User: The target is an intervening sequence protein from Candidatus Roizmanbacteria, possibly just one domain of it.

Target sequence: MIRSFRDLEIYNVSFNLMIIIHKEVIKFPLIEKNDLISQMRRASKSIPVNIAEGWAKRVHEKEFKKHLGSALGSANEMEVHLETAKALNYLNKSMSDNLIIKYQRLGGKISNLIKRWKT

Starting minibinder: MELTEDQKKLLEAAKKLLEEYKKSDKVGEAIGALIMIRYYIGLLDPVESPIEEFIKEVDEVIDEKLDEEVEKLIKNE

Predicted structure:
Amino acid sequence: MIRSFRDLEIYNVSFNLMIIIHKEVIKFPLIEKNDLISQMRRASKSIPVNIAEGWAKRVHEKEFKKHLGSALGSANEMEVHLETAKALNYLNKSMSDNLIIKYQRLGGKISNLIKRWKT
Amino acid sequence: MELTEDQKKLLEAAKKLLEEYKKSDKVGEAIGALIMIRYYIGLLDPVESPIEEFIKEVDEVIDEKLDEEVEKLIKNE
Repeated sequence: MIRSFRDLEIYNVSFNLMIIIHKEVIKFPLIEKNDLISQMRRASKSIPVNIAEGWAKRVHEKEFKKHLGSALGSANEMEVHLETAKALNYLNKSMSDNLIIKYQRLGGKISNLIKRWKT
Repeated sequence: MELTEDQKKLLEAAKKLLEEYKKSDKVGEAIGALIMIRYYIGLLDPVESPIEEFIKEVDEVIDEKLDEEVEKLIKNE
């Protein structure tokens, strides 16, 4: 039963993105340790966690959608953080644009699941 | 609100698993398992301190394992 959220595309995509983000933020200046770095670590982790917790509660439609809504919000936060990192030259344009697109696609998939989920 | 005896047993088992994954060198597997532990404990619906405190501990260990995974990835660069 628990292994089923590990089969979700949105979980696996968000998990892999979380790992990439945690790797990339170590390159940022130490002045960001308690600011942009901390925010990006938190937001990127929040997505797979909320997907897994929501999946556990999926028979209760409102609870599942509430957690997926939180995951979607965190994906939107990551887009803003990545734009910020790009603007500050912490990430090159190619890397940041690629990650922004991936979070946008992830957000779209989460949004579609919210819209279509019925119990 | 106090935990039931069954909830206390579940929490103690989860704490034991947390300590095991804290020591694991299979970091990707450990992170996935720690998310699973957080999810199971999240099925307990407490505003009570022991569950909230445990979830914070799990989140801290997830962060530690993420740091370990990043260190491994740097080694490959």

Reply: All structures and binding effects here are computed predictions, not experimental findings.

User: What does leucine in place of the binder's Gly32 do?

Reply: Predicted binding is weaker than for the starting design, which remains the baseline. Neither is placed reliably on the target, so contacts cannot explain this change in the binder's second helix.

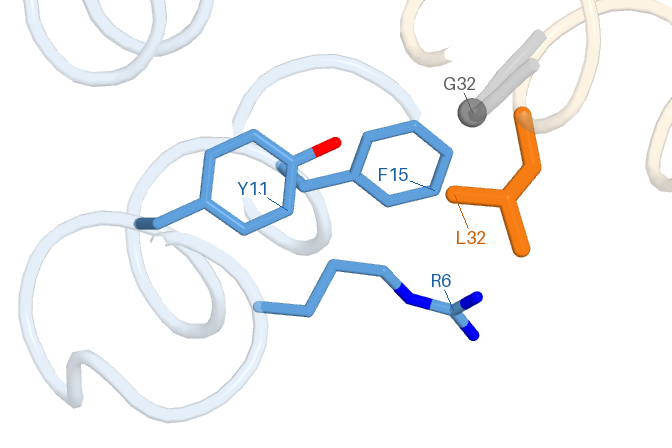
Leucine in place of Gly32 near target Arg6, Tyr11 and Phe15, with the old side chain gray, the new one orange and target residues blue. Dashes in these pictures mark polar contacts in a single prediction; a bond that most other predictions lack is treated as absent in the text.

User: And arginine in place of Ile35, on the same helix?

Reply: It scores below the baseline and is dropped. A hydrophobic side chain becomes a charged one, but the binding position stays too uncertain to say why that matters.

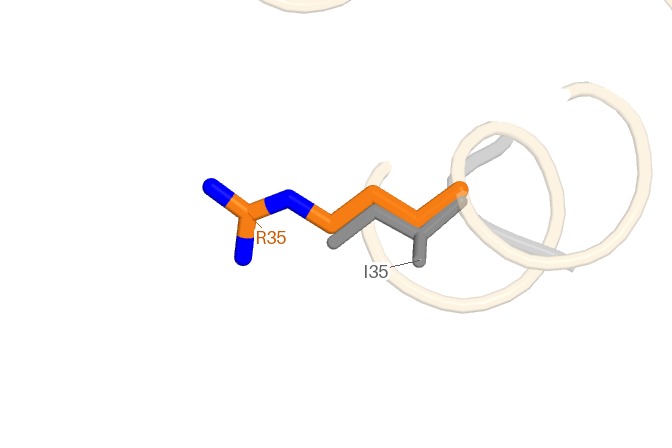
Arginine in place of Ile35, with the old binder laid onto the new pose and no target residue close enough to draw.

User: What about arginine in place of Leu66, in the third helix?

Reply: That is a predicted loss, so leucine stays. Again, there is no dependable interface to interpret.

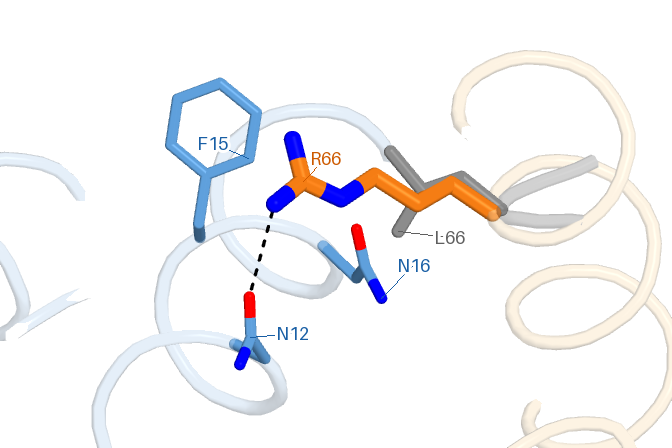
Arginine in place of Leu66 near target Asn12, Phe15 and Asn16, with the old binder laid onto the new pose.

User: How does glutamate in place of Asp67 fare?

Reply: The design ranks lower and is set aside. The mutation lengthens the side chain while keeping its charge, and the fit to the target remains unresolved.

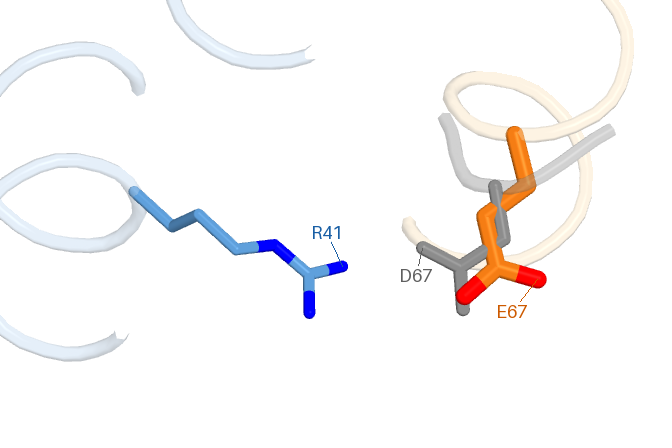
Glutamate in place of Asp67, beside target Arg41.

User: What happens with alanine in place of Tyr39?

Reply: Predicted binding is far stronger, and this becomes the baseline. The binder now adopts a well-defined position, with Ala39 resting against target Ala52. Tyrosine's ring probably kept the second helix from approaching, whereas a methyl group fits.

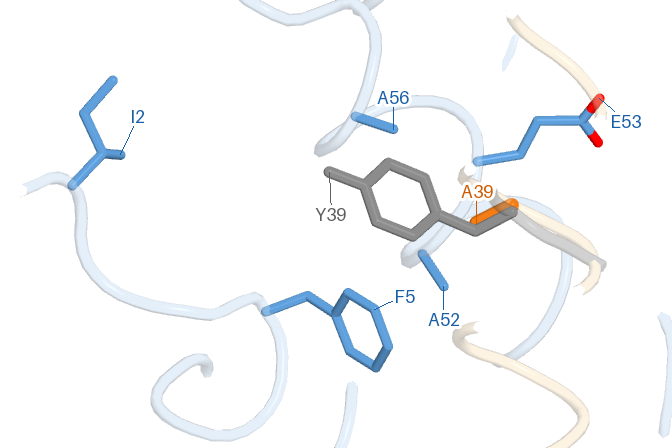
Alanine in place of Tyr39, among target Ile2, Phe5, Ala52, Glu53 and Ala56.

User: What about methionine in place of Ile35, glycine in place of Ala39, asparagine in place of Asp59 and glutamine in place of Asp67?

Reply: Together they bring a large predicted loss, so the baseline stands. There, Ile35 touches target Phe15 and Val49, Asp59 grazes target Lys45, and Asp67 forms a salt bridge with target Arg41. The variant has no reliable placement. Losing that charge pair or Ala39's methyl group could matter, but the effects cannot be separated.

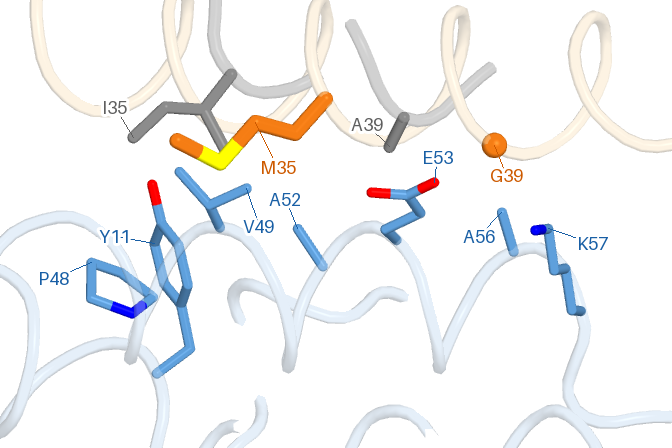
Methionine in place of Ile35 and glycine in place of Ala39, with target Tyr11, Pro48, Val49, Ala52, Glu53, Ala56 and Lys57.

User: And arginine in place of Ala33, leucine in place of Asp63 and lysine in place of Glu77?

Reply: This design scores far below the baseline, docks uncertainly and is discarded. Ala33 only brushes target Arg6, while Asp63 and Glu77 pair with target Lys45 and Lys23. Removing both acids and adding positive charges plausibly suits this basic surface poorly.

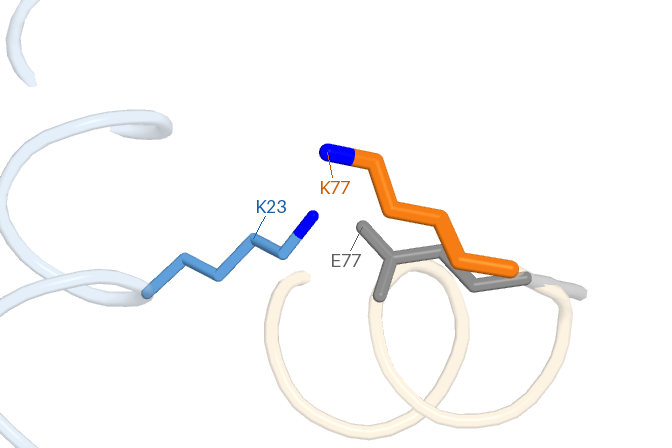
Lysine in place of Glu77 near target Lys23, with the variant laid onto the earlier design's pose.

User: What does glutamine in place of Glu77 do alone?

Reply: Predicted affinity is much lower, so glutamate stays. Glutamine is similar in size but neutral, and without the salt bridge from the binder's tail to target Lys23, no clear docking emerges. The charge itself appears to matter.

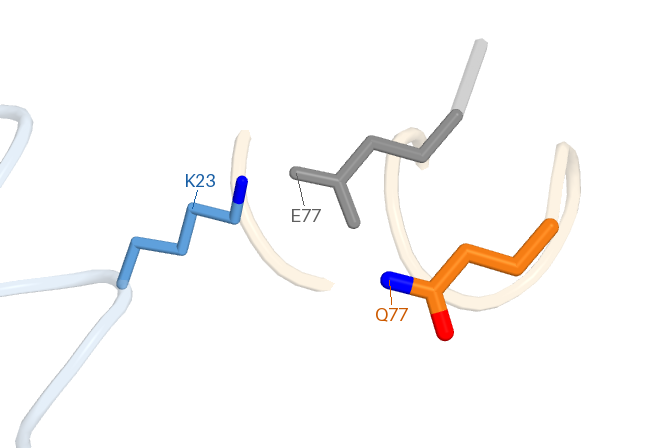
Glutamine in place of Glu77 near target Lys23, with the variant laid onto the earlier design's pose.

User: How about lysine in place of Ile62?

Reply: It ranks far lower and is not kept. Ile62, in the third helix, lies against target Lys45, whose long stem offers a nonpolar surface. Another lysine may be repelled there, which would fit the loss of a settled binding position.

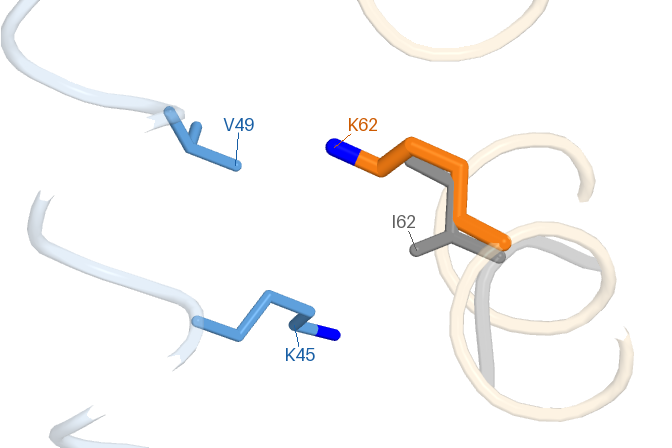
Lysine in place of Ile62 near target Lys45 and Val49, with the variant laid onto the earlier design's pose.

User: And methionine in place of Leu66?

Reply: The result is a large predicted loss, and the baseline is unchanged. Methionine keeps leucine's contacts with target Met18 and His22 and also reaches target Ile19, so the contacts do not explain the drop.

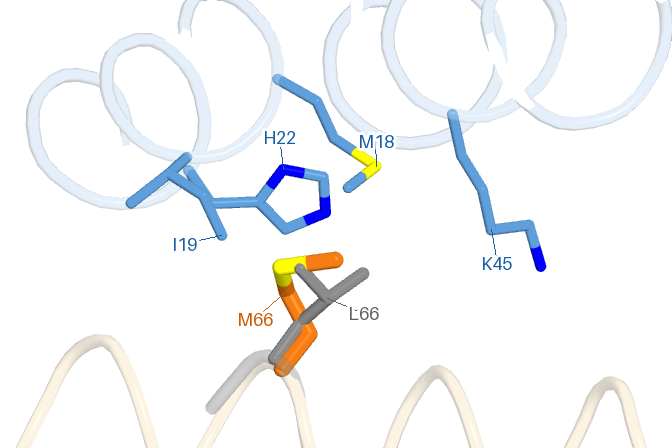
Methionine in place of Leu66, with target Met18, Ile19, His22 and Lys45.

User: What about lysine in place of Arg38, isoleucine in place of Leu43 and phenylalanine in place of Leu73?

Reply: Predicted binding is much weaker, so none is adopted. Like arginine, Lys38 touches target Val49 and pairs with target Glu53. Ile43, in a loop, keeps target Ala56 but loses Lys57. Where Leu73 skimmed target Ile19, Phe73 leans on Lys23, and Glu77's salt bridge to that lysine disappears. This may outweigh the new contacts of Ala39 with target Glu53 and Leu66 with target Lys45.

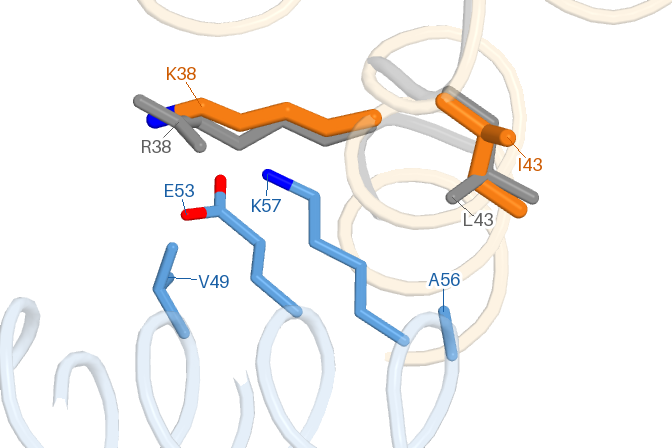
Lysine in place of Arg38 and isoleucine in place of Leu43, with target Val49, Glu53, Ala56 and Lys57.

User: How do leucine in place of Gly28, alanine in place of Gly42 and tyrosine in place of Glu69 fare?

Reply: They give a predicted gain, and all enter the baseline. Gly28 hardly reached target Phe15, whereas leucine covers it and Ile19. Ala42 meets target Glu53, where glycine had no consistent partner. Tyr69 keeps glutamate's contact with target Ile19, and Ile35 now touches target Tyr11. Fuller coverage of this hydrophobic patch probably helps, as may replacing flexible glycines in a helix, but no mutation can be singled out.

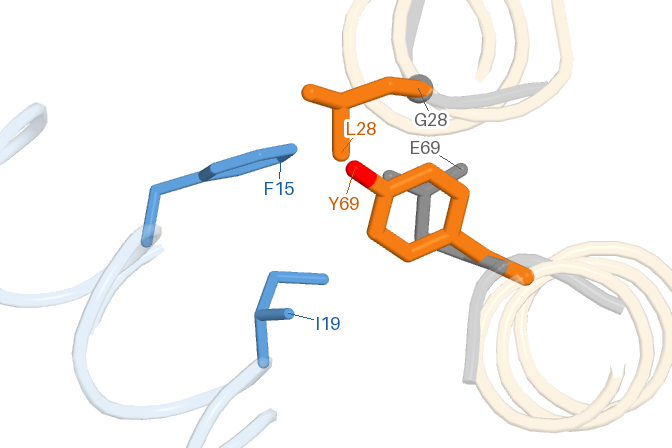
Leucine in place of Gly28 and tyrosine in place of Glu69, with target Phe15 and Ile19.

User: And isoleucine in place of Ala39, glutamate in place of Asp67 and isoleucine in place of Glu77?

Reply: The combination scores far below the baseline and is dropped. Ile39 touches target Glu53 as well as Ala52. Glu67 still meets target Arg41 but forms no salt bridge, and Ile77 loses the one with target Lys23. Although Asp63 gains a backbone hydrogen bond to target Arg41 and Leu73 reaches target Lys23, the binder's Leu28, Ile35 and Ala42 lose target Phe15, Tyr11 and Glu53, respectively. Both the broken charge pairs and crowding at position 39 could contribute.

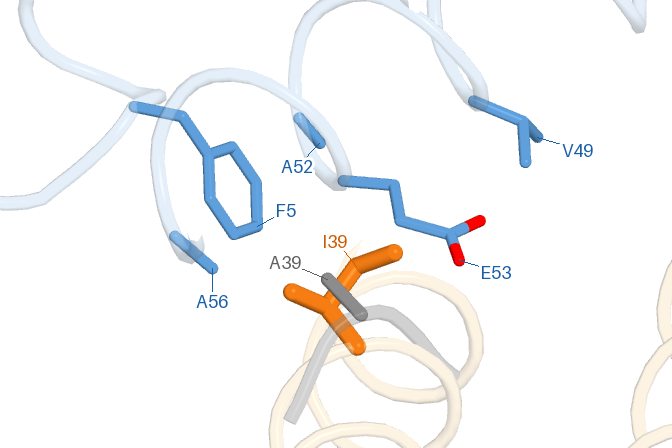
Isoleucine in place of Ala39, with target Phe5, Val49, Ala52, Glu53 and Ala56.

User: What about glutamine in place of Met36, valine in place of Ile51, methionine in place of Ile62 and isoleucine in place of Leu66?

Reply: Predicted affinity is higher, making this the baseline. Gln36 keeps methionine's contacts with target Phe5 and Arg6, and its polar character suits a new hydrogen bond to that arginine. Met62 extends from target Lys45 to Val49, Ile66 retains target Met18 and His22, and position 51 has no lasting target contact either way.

Elsewhere, Arg38 settles against target Glu53, Ala39 meets target Phe5, and Ala42 gains a backbone hydrogen bond to target Lys57. Leu28, Leu43 and Val70 lose target Ile19, Ala56 and Ile26, respectively. The added hydrogen bonds may help, but the credit belongs to the set.

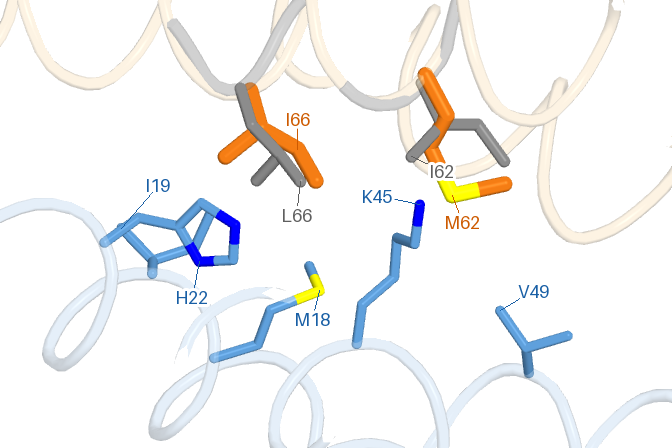
Isoleucine in place of Leu66 and methionine in place of Ile62, with target Met18, Ile19, His22, Lys45 and Val49.

User: What happens with alanine in place of Ile35, arginine in place of Ala42, leucine in place of Met62 and tyrosine in place of Asp63?

Reply: The design ranks far lower, has no trustworthy placement and is not kept. Alanine is probably too small to span target Phe5, Tyr11, Phe15 and Val49 as Ile35 does. Arg42 brings positive charge near target Lys57, Leu62 alters the side chain lying on target Lys45 and Val49, and Tyr63 cannot form aspartate's salt bridge with that lysine. Any of these could be responsible.

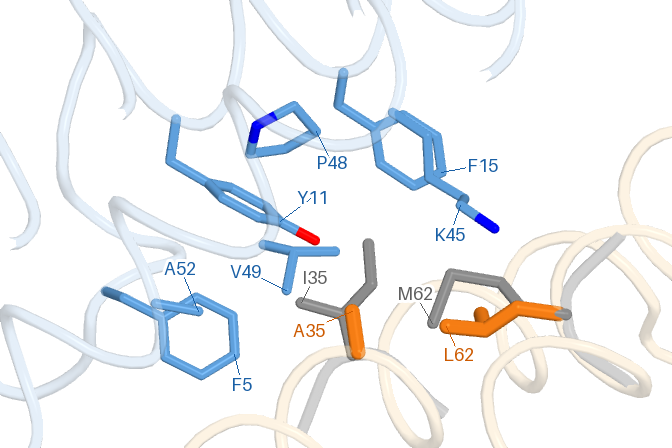
Alanine in place of Ile35 and leucine in place of Met62, with target Phe5, Tyr11, Phe15, Lys45, Pro48, Val49 and Ala52, the variant laid onto the earlier design's pose.

User: And glutamine in place of Ile31, leucine in place of Ala42 and threonine in place of Ile74?

Reply: Predicted binding is far weaker and the docking becomes uncertain, so the baseline holds. Ile31 and Ile74 lie against target Phe15 and Lys23, where polar replacements may fit poorly. Leucine could also crowd Ala42's spot by target Glu53 and Lys57, though these effects are not isolated.

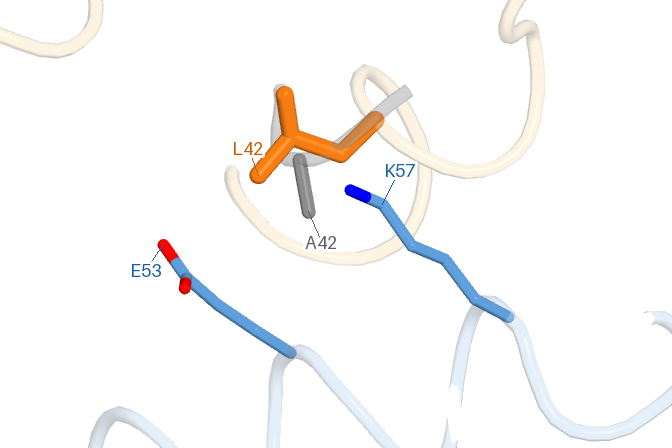
Leucine in place of Ala42, with target Glu53 and Lys57.

User: Which design is best overall, and what does this target want?

Reply: The best carries Leu28, Gln36, Ala39, Ala42, Val51, Met62, Ile66 and Tyr69. It ranks far above the start, with a confidently predicted interface.

Its sequence: MELTEDQKKLLEAAKKLLEEYKKSDKVLEAIGALIQIRAYIALLDPVESPVEEFIKEVDEVMDEKIDEYVEKLIKNE

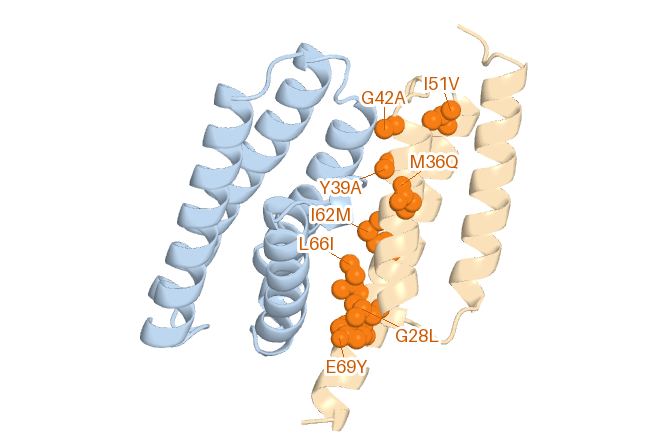
The final complex, with the target pale blue, the binder pale orange and side chains that differ from the start as orange spheres.

The predictions favor a binder whose second and third helices cover the target's hydrophobic surface. Leu28, Ile31 and Ile35 gather on target Phe15, while Met62, Ile66 and Tyr69 cover target Val49, Met18 and Ile19, respectively. Val70 and Ile74 lie along target Lys23. Small side chains appear to suit close approaches, most clearly Ala39 against target Phe5 and Ala52, and more tentatively Ala42.

They also favor complementary polar groups: Asp63, Asp67 and Glu77 for target Lys45, Arg41 and Lys23, Arg38 for target Glu53, and Gln36 for target Arg6. Single mutations argue against tyrosine at binder position 39, lysine at 62, methionine at 66 and neutralizing Glu77. Preferences drawn from grouped mutations are less certain.